# Fitting a minibinder to a lipocalin-like protein

A tryptophan sits beside a cluster of acidic residues at this site on a lipocalin-like domain-containing protein from Hyphomicrobiales. Facing it is a helical minibinder of 72 residues.

Target sequence: MAPTLPAPASLRRTSTPSRIPVRPNGPREPFASRWRMTSLQITDSQGKKADVPYSGQVIFSQSGTLSVQAMDQDPAAKPTTYTANGYEAYYGPVAIDEEKSTFTITVESSLVRNLIGQELQRVFEVAGDHLVITPVDPEEGWRVTYERL

Starting binder: GLEEFREFLEKKIKEGIEKLKKGEVESASYVYQAISNDVKKFLKDGATEEEEKLYEEMKKEYREKAKEVESQ

The predicted pose of the binder on its target:
């Protein structure tokens, strides 16, 4: 039987030479956290990975919402499911499933109106001040990284 | 039903591949993301085993078509 992978370790004060390390009990709820995008990587149909020049921020509020702002900095960027004129903006209530390391946003407001009412589920990993978000279906081929502000 | 889902998938894949060929989208990844979101809406009440199998088959077909387009 394959073991279940443990959740990422949390950052702790390192000034204490602990006899029993403070161990994270699984993926931490990323509430009241602001995250600056540090990379967006896409994988094409040939398996080739490319960095896309995105910038942005994701915010998990204490009130249980997720807010996304992101921009493809290429001024000739073409529209995508999530962007208009290179910009992605939406927010809505978010539910976090720590056991599956996923979250689901129900989009309440969006620049791309077709997203309104959709439930977008994502896989997350949090390790200290770093957050990685990936799709539940890995064939979507994107991976975004963030740094805690 | 299953046949309606098949017709929906065939249409979405054809449309996405055409956009990819015309350069109207940046990559196959974005086309797949659009299809994935539309499938979630179509199957919002859950998918039958038959629908799940059909979707997996159509994903493979999409990957093959997308590889051909992006290799050109």
């Amino acid at each position: 039987m394959a073991p279940t992978l443990p959740a990422p370790a949390s950052l702790r004060r390192t000034s204490t030479p602990s006899r029993i390390p403070v161990r994270p009990n699984g993926p931490r709820e990323p509430f009241a956290s602001r995250w600056r995008m540090t990379s967006l990587q896409i994988t094409d149909s040939q398996g080739k990975k490319a960095d896309v020049p995105y910038s942005g921020q994701v915010i998990f509020s204490q009130s249980g919402t997720l807010s996304v702002q992101a921009m493809d900095q290429d001024p000739a960027a073409k529209p995508t499911t999530y962007t208009a004129n290179g910009y992605e903006a939406y927010y809505g209530p978010v539910a976090i499933d720590e056991e599956k390391s996923t979250f689901t946003i129900t989009v309440e407001s969006s620049l791309v109106r077709n997203l309104i009412g959709q439930e977008l589920q994502r896989v997350f990993e949090v390790a200290g001040d770093h957050l990685v978000i990936t799709p539940v279906d890995p064939e979507e081929g994107w991976r975004v990284t963030y740094e805690r502000l | 039903g299953l046949e309606e889902f098949r017709e929906f998938l065939e249409k979405k894949i054809k449309e996405g591949i055409e956009k990819l060929k015309k350069g109207e989208v940046e990559s196959a990844s974005y086309v797949y993301q659009a299809i994935s979101n539309d499938v979630k809406k179509f199957l919002k009440d859950g998918a039958t085993e038959e629908e799940e199998k059909l979707y997996e088959e159509m994903k493979k077909e999409y990957r093959e078509k997308a590889k051909e387009v992006e290799s050109q």

All structures here are computed, as is every judgment that a change helps, harms or preserves binding; nothing is measured. Each round makes substitutions in the working design, meaning the best binder so far.

## 1. Position 38

What does glutamate in place of Asp38 do, at a helix 2 position with no lasting target contact?

Predicted affinity is essentially unchanged, and Asp38 stays. The longer acid finds no regular partner either.

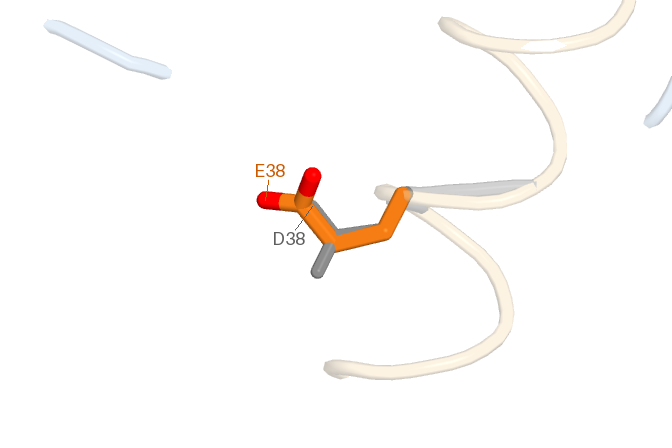
Glutamate (orange) in place of Asp38 (gray), with the old binder overlaid on the new pose and no target residue (blue elsewhere) near enough to draw. These views use one predicted model apiece and draw its polar contacts as dashes; a bond that most other predictions lack is treated as absent in the text.

## 2. Position 33

Gln33 rests against the target's Tyr82, Glu140 and Trp142. How does leucine in its place fare?

It is expected to reduce affinity, so Gln33 remains. The complex cannot be modelled reliably, but this partly aromatic patch may need glutamine's polar tip.

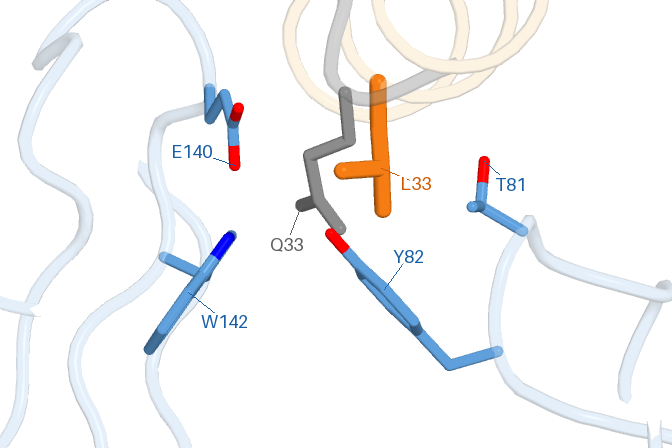
Leucine in place of Gln33, with target Thr81, Tyr82, Glu140 and Trp142.

## 3. Positions 34, 38 and 70

What follows from leucine in place of Ala34, alanine in place of Asp38 and aspartate in place of Glu70? Ala34's backbone hydrogen-bonds to target Thr81, Asp38 lacks a partner, and Glu70 hydrogen-bonds to target Ser45.

The set is expected to reduce affinity and is dropped. No dependable pose emerges. Crowding at 34 or shorter reach at 70 could contribute.

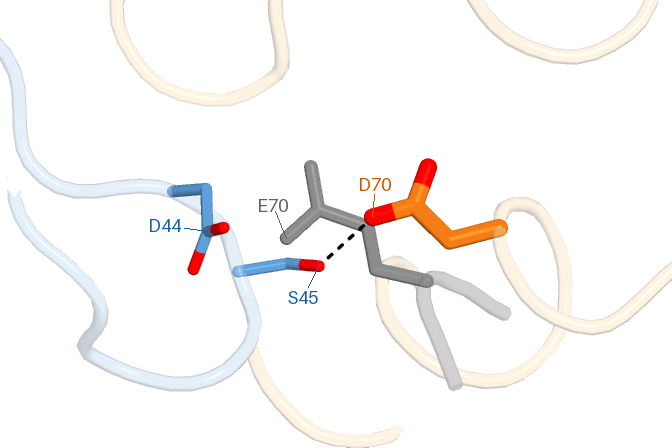
Aspartate in place of Glu70, with target Asp44 and Ser45.

## 4. Position 24

Loop residue Glu24 only grazes target Lys78 and Pro79. Does threonine in its place matter?

The substitution is expected to reduce affinity, and Glu24 stays. The binder's placement becomes uncertain, which such faint contacts do not explain.

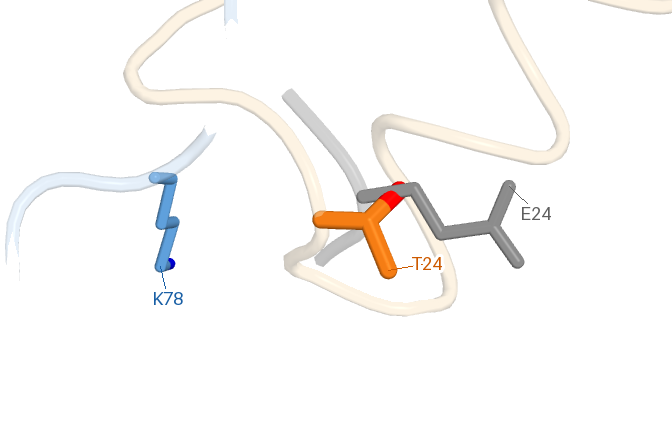
Threonine in place of Glu24, with target Lys78.

## 5. Position 28

What about aspartate in place of Ala28, a helix 2 residue that just brushes target Ser45?

This is expected to enhance affinity greatly, and Asp28 enters the working design. It lies against target Asp44 and Ser45 and hydrogen-bonds to the serine's backbone and side chain, taking over from binder Glu70. That fit apparently outweighs the like charge of Asp44.

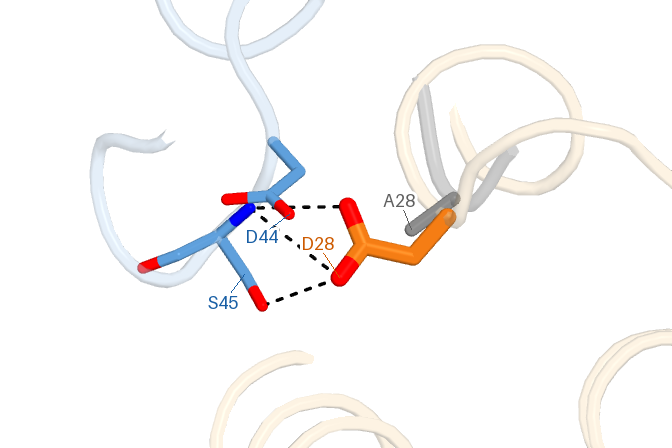
Aspartate in place of Ala28, with target Asp44 and Ser45.

## 6. Positions 28, 41 and 70

How does the binder respond to asparagine in place of Asp28, arginine in place of Lys41 and glycine in place of Glu70? Asp28 holds target Ser45, Lys41 meets target Asn114 and Gln118, and Glu70 lies near target Asp44.

Together they are expected to reduce affinity sharply, and none is kept. The binder shifts: Asn28 bonds to the target backbone at Thr43 and Asp44, Arg41 keeps only faint contact, and Gly70's backbone bonds to target Gln46. Binder Tyr32 also lets go of target Asp137. The rearrangement may be the cost, but no single substitution can be blamed.

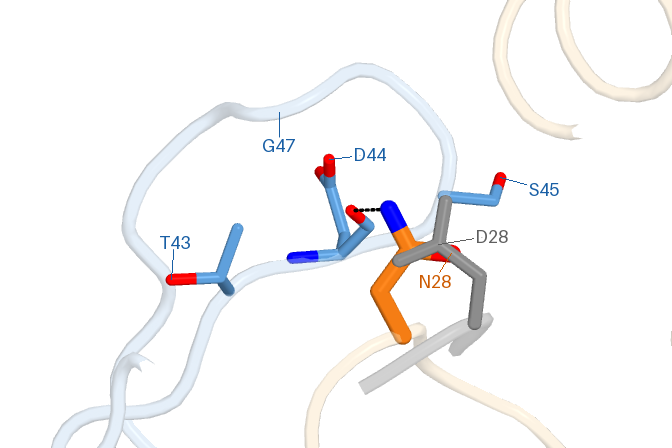
Asparagine in place of Asp28, with target Thr43, Asp44, Ser45 and Gly47.

## 7. Positions 30, 37 and 67

What comes of glycine in place of Tyr30, leucine in place of Asn37 and arginine in place of Lys67? Tyr30 covers target Ile42 and Thr80, Asn37 touches target Thr81 and hydrogen-bonds to Gln118, and Lys67 meets target Ser45 and Gln46.

The combination is expected to reduce affinity severely and is set aside. It yields no trustworthy pose. Glycine removes a packing ring and tends to loosen helices, making it a plausible but unproven cause.

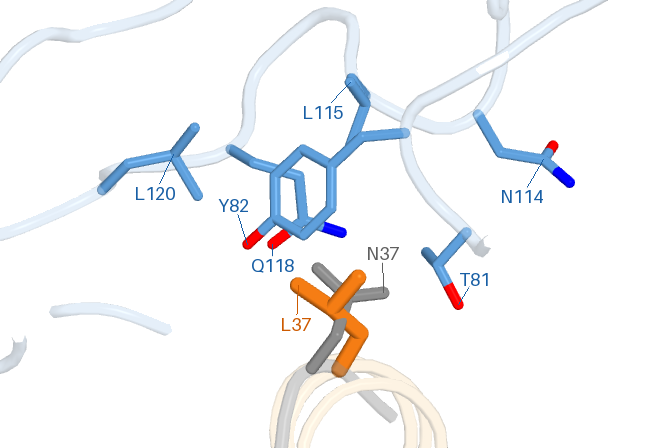
Leucine in place of Asn37, with target Thr81, Tyr82, Asn114, Leu115, Gln118 and Leu120.

## 8. Positions 37, 66 and 67

Asn37 and Lys67 have those same partners, while Ala66 skims target Ser45. What happens with histidine in place of Asn37, asparagine in place of Ala66 and histidine in place of Lys67?

These are expected to reduce affinity, so the working design stands. His37 keeps the bond to target Gln118 and reaches Leu115, Asn66 has no settled partner, and His67 leans on target Gln46. Binder Tyr32 loses target Asp137 and Glu140, perhaps costing more than new bonds from binder Tyr55 and Lys59 repay.

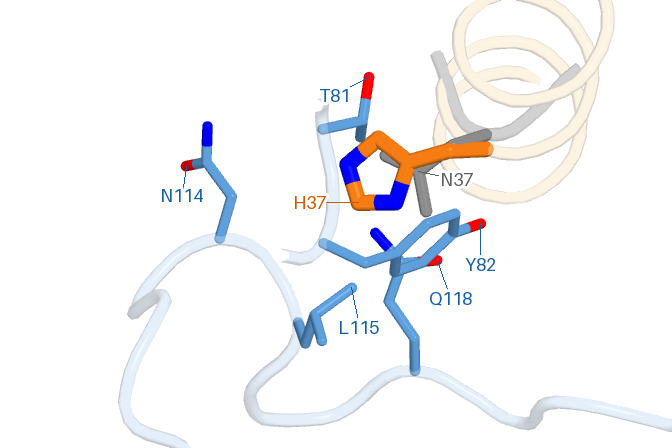
Histidine in place of Asn37, with target Thr81, Tyr82, Asn114, Leu115 and Gln118.

## 9. Position 25

Val25 makes glancing contact with target Lys78. What does threonine in its place change?

Predicted affinity holds about level, and Val25 is retained. Threonine is similar in size and touches the lysine just as lightly.

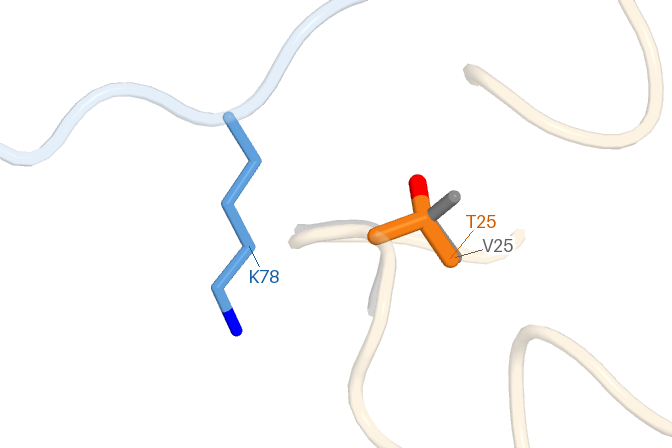
Threonine in place of Val25, with target Lys78.

## 10. Position 26

What is the effect of aspartate in place of Glu26, a loop residue lying against target Lys78?

It is expected to enhance affinity, and Asp26 is carried forward. It forms a salt bridge with Lys78 and a hydrogen bond to that residue's backbone, while binder Lys40 pairs with target Glu140. The shorter acid seems to position its charge better, despite the nearby target Asp72.

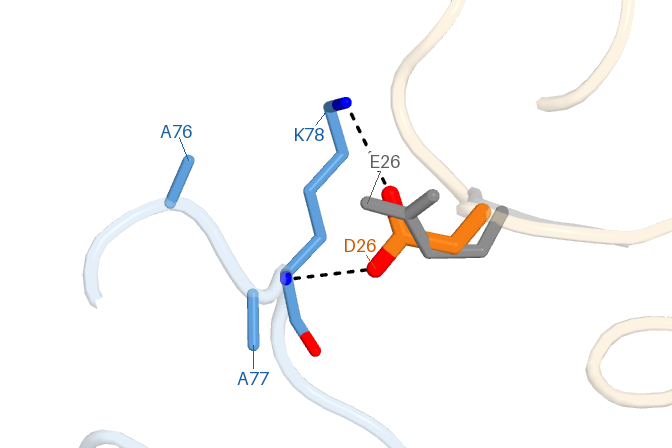
Aspartate in place of Glu26, with target Ala76, Ala77 and Lys78.

## 11. Position 32

Tyr32 lies across target Asp137, Glu139 and Glu140, hydrogen-bonding to Asp137. How does glutamate in its place compare?

Glutamate is expected to reduce affinity steeply, so tyrosine stays. The modelling settles on no convincing arrangement. Losing the ring and bringing an acid into an acidic patch probably both hurt.

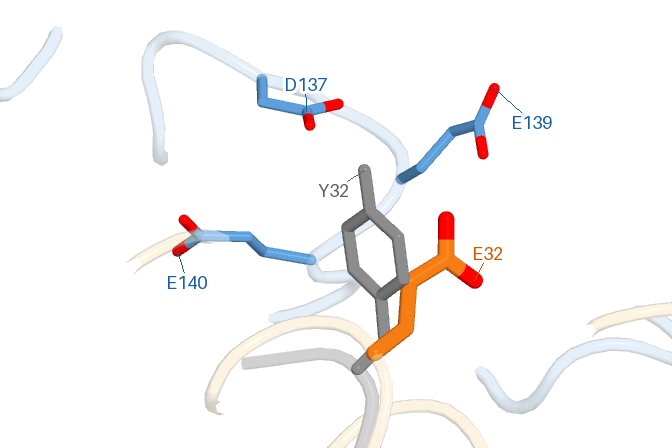
Glutamate in place of Tyr32, overlaid on the earlier pose, with target Asp137, Glu139 and Glu140.

## 12. Position 29

What does proline do in place of Ser29, which hydrogen-bonds to the backbone of target Glu140?

It is expected to reduce affinity and is not adopted. Proline, unable to donate that bond, sits against target Ile42 and Asp44, and binder Ser36 and Lys40 lose contacts with Glu140. Its rigid ring may alter how helix 2 is seated.

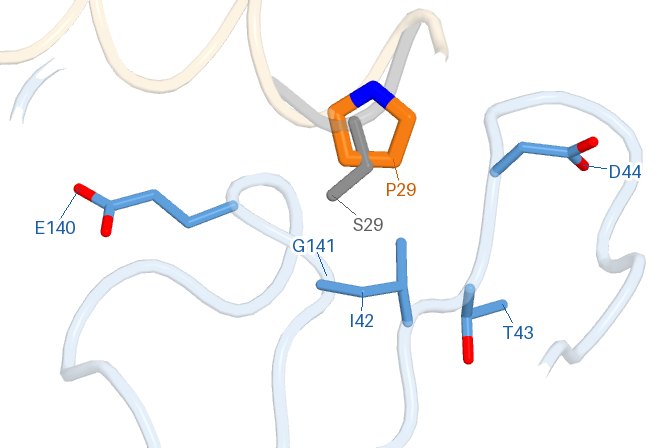
Proline in place of Ser29, with target Ile42, Thr43, Asp44, Glu140 and Gly141.

## 13. Positions 26, 41 and 63

What results from serine in place of Asp26, arginine in place of Lys41 and aspartate in place of Arg63? Asp26 and Arg63 form salt bridges with target Lys78 and Glu139 respectively, and Lys41 touches target Gln118.

The trio is expected to reduce affinity greatly and is discarded. Its contacts cannot be read reliably. Removing one paired charge and reversing the other is a likely cause, though the effects are not separated.

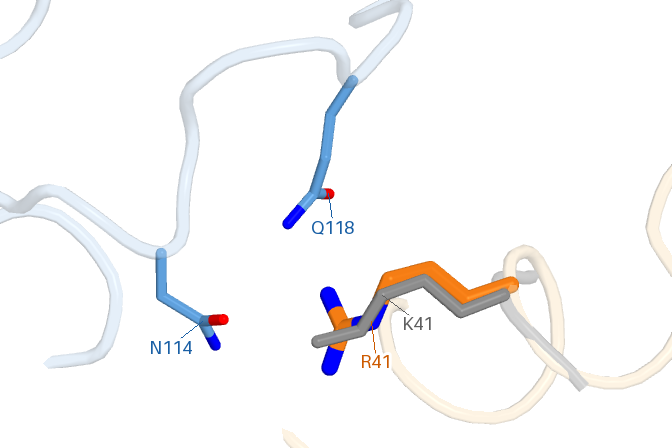
Arginine in place of Lys41, overlaid on the earlier pose, with target Asn114 and Gln118.

## 14. Position 55

Tyr55, on helix 3, scarcely reaches target Asp137. What if aspartate takes its place?

The change is expected to reduce affinity strongly, and Tyr55 remains. Asp55 makes no persistent target contact, and binder Ser36 and Lys40 release target Glu140. Charge repulsion or poorer packing within the binder could be responsible.

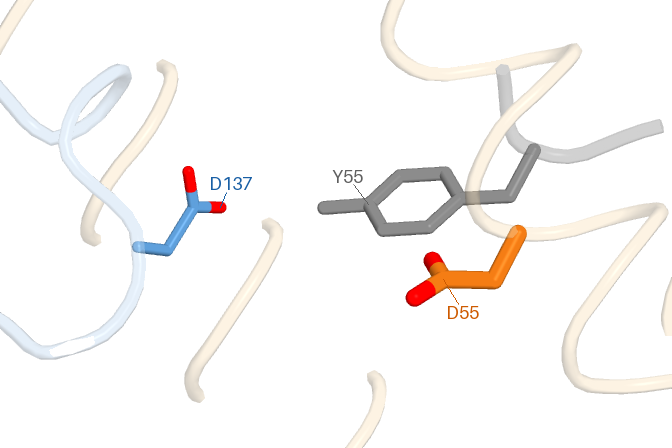
Aspartate in place of Tyr55, with target Asp137.

## 15. Position 63

How does methionine perform in place of Arg63, the salt-bridge partner of target Glu139?

It is expected to reduce affinity by a wide margin, so Arg63 stays. No credible pose is found. Methionine is long but neutral, suggesting that the positive charge matters here.

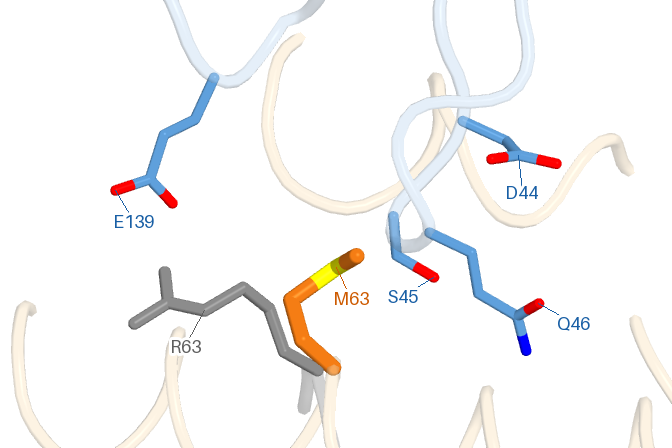
Methionine in place of Arg63, overlaid on the earlier pose, with target Asp44, Ser45, Gln46 and Glu139.

## 16. Positions 27, 37 and 70

What happens with tyrosine in place of Ser27, leucine in place of Asn37 and leucine in place of Glu70? Ser27 grazes target Ile42 and Asp44, Asn37 meets target Thr81 and Gln118, and Glu70 brushes target Gln46.

The set is expected to enhance affinity and joins the working design. Tyr27 settles on target Ile42, Ala50 and Val52. Leu37 fits against target Thr81 and Tyr82, its backbone bonding to Gln118, and Leu70 rests on target Asp44 and Gln46. Added nonpolar packing probably outweighs contacts lost at target Glu140, though no substitution earns the credit alone. Leu37 also appears in round 7, so a losing set need not condemn every member.

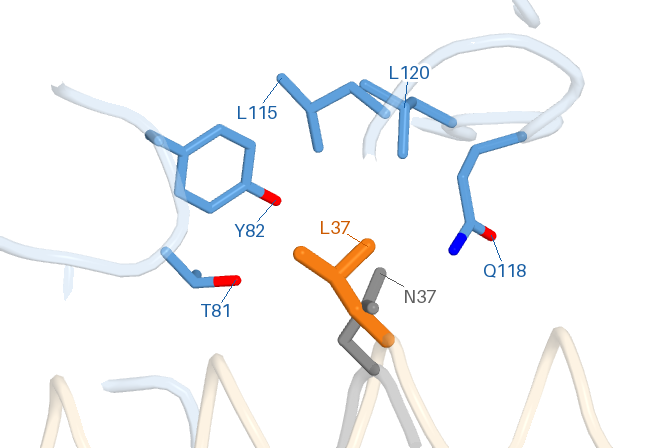
Leucine in place of Asn37, with target Thr81, Tyr82, Leu115, Gln118 and Leu120.

## The resulting design

The best design overall carries Asp26, Tyr27, Asp28, Leu37 and Leu70. Together they are expected to enhance affinity greatly over the start, and the interface is modelled with confidence.

Final sequence: GLEEFREFLEKKIKEGIEKLKKGEVDYDSYVYQAISLDVKKFLKDGATEEEEKLYEEMKKEYREKAKEVLSQ

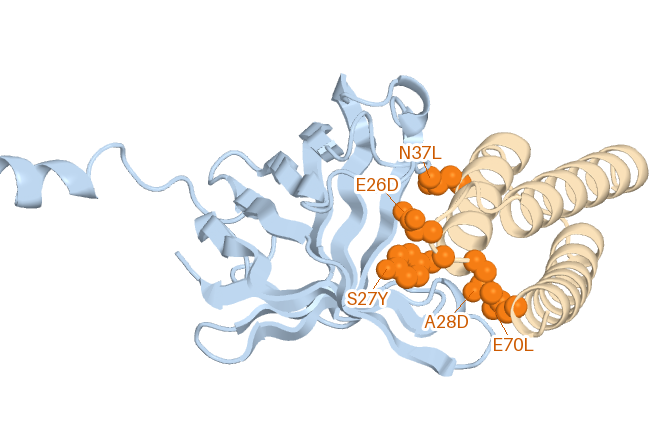
The whole final complex, with the target pale blue, the binder pale orange and side chains that differ from the start as orange spheres.

## What this target wants

The predictions favor short acids at binder positions 26 and 28, facing target Lys78 and Ser45. Around the target's Asp137, Glu139, Glu140 and Trp142, they favor tyrosine at binder positions 32 and 55, polar glutamine at 33 and positive arginine at 63. Single substitutions support each choice.

With evidence only from combined changes, they also favor aromatic rings at binder positions 27 and 30 beside target Ile42, and leucine at 37 and 70. They argue against acids facing the acidic patch, loss of charge at 63, and proline or possibly glycine early in helix 2. Even binder residues with little target contact, such as Glu24 and Tyr55, should not be assumed free to change.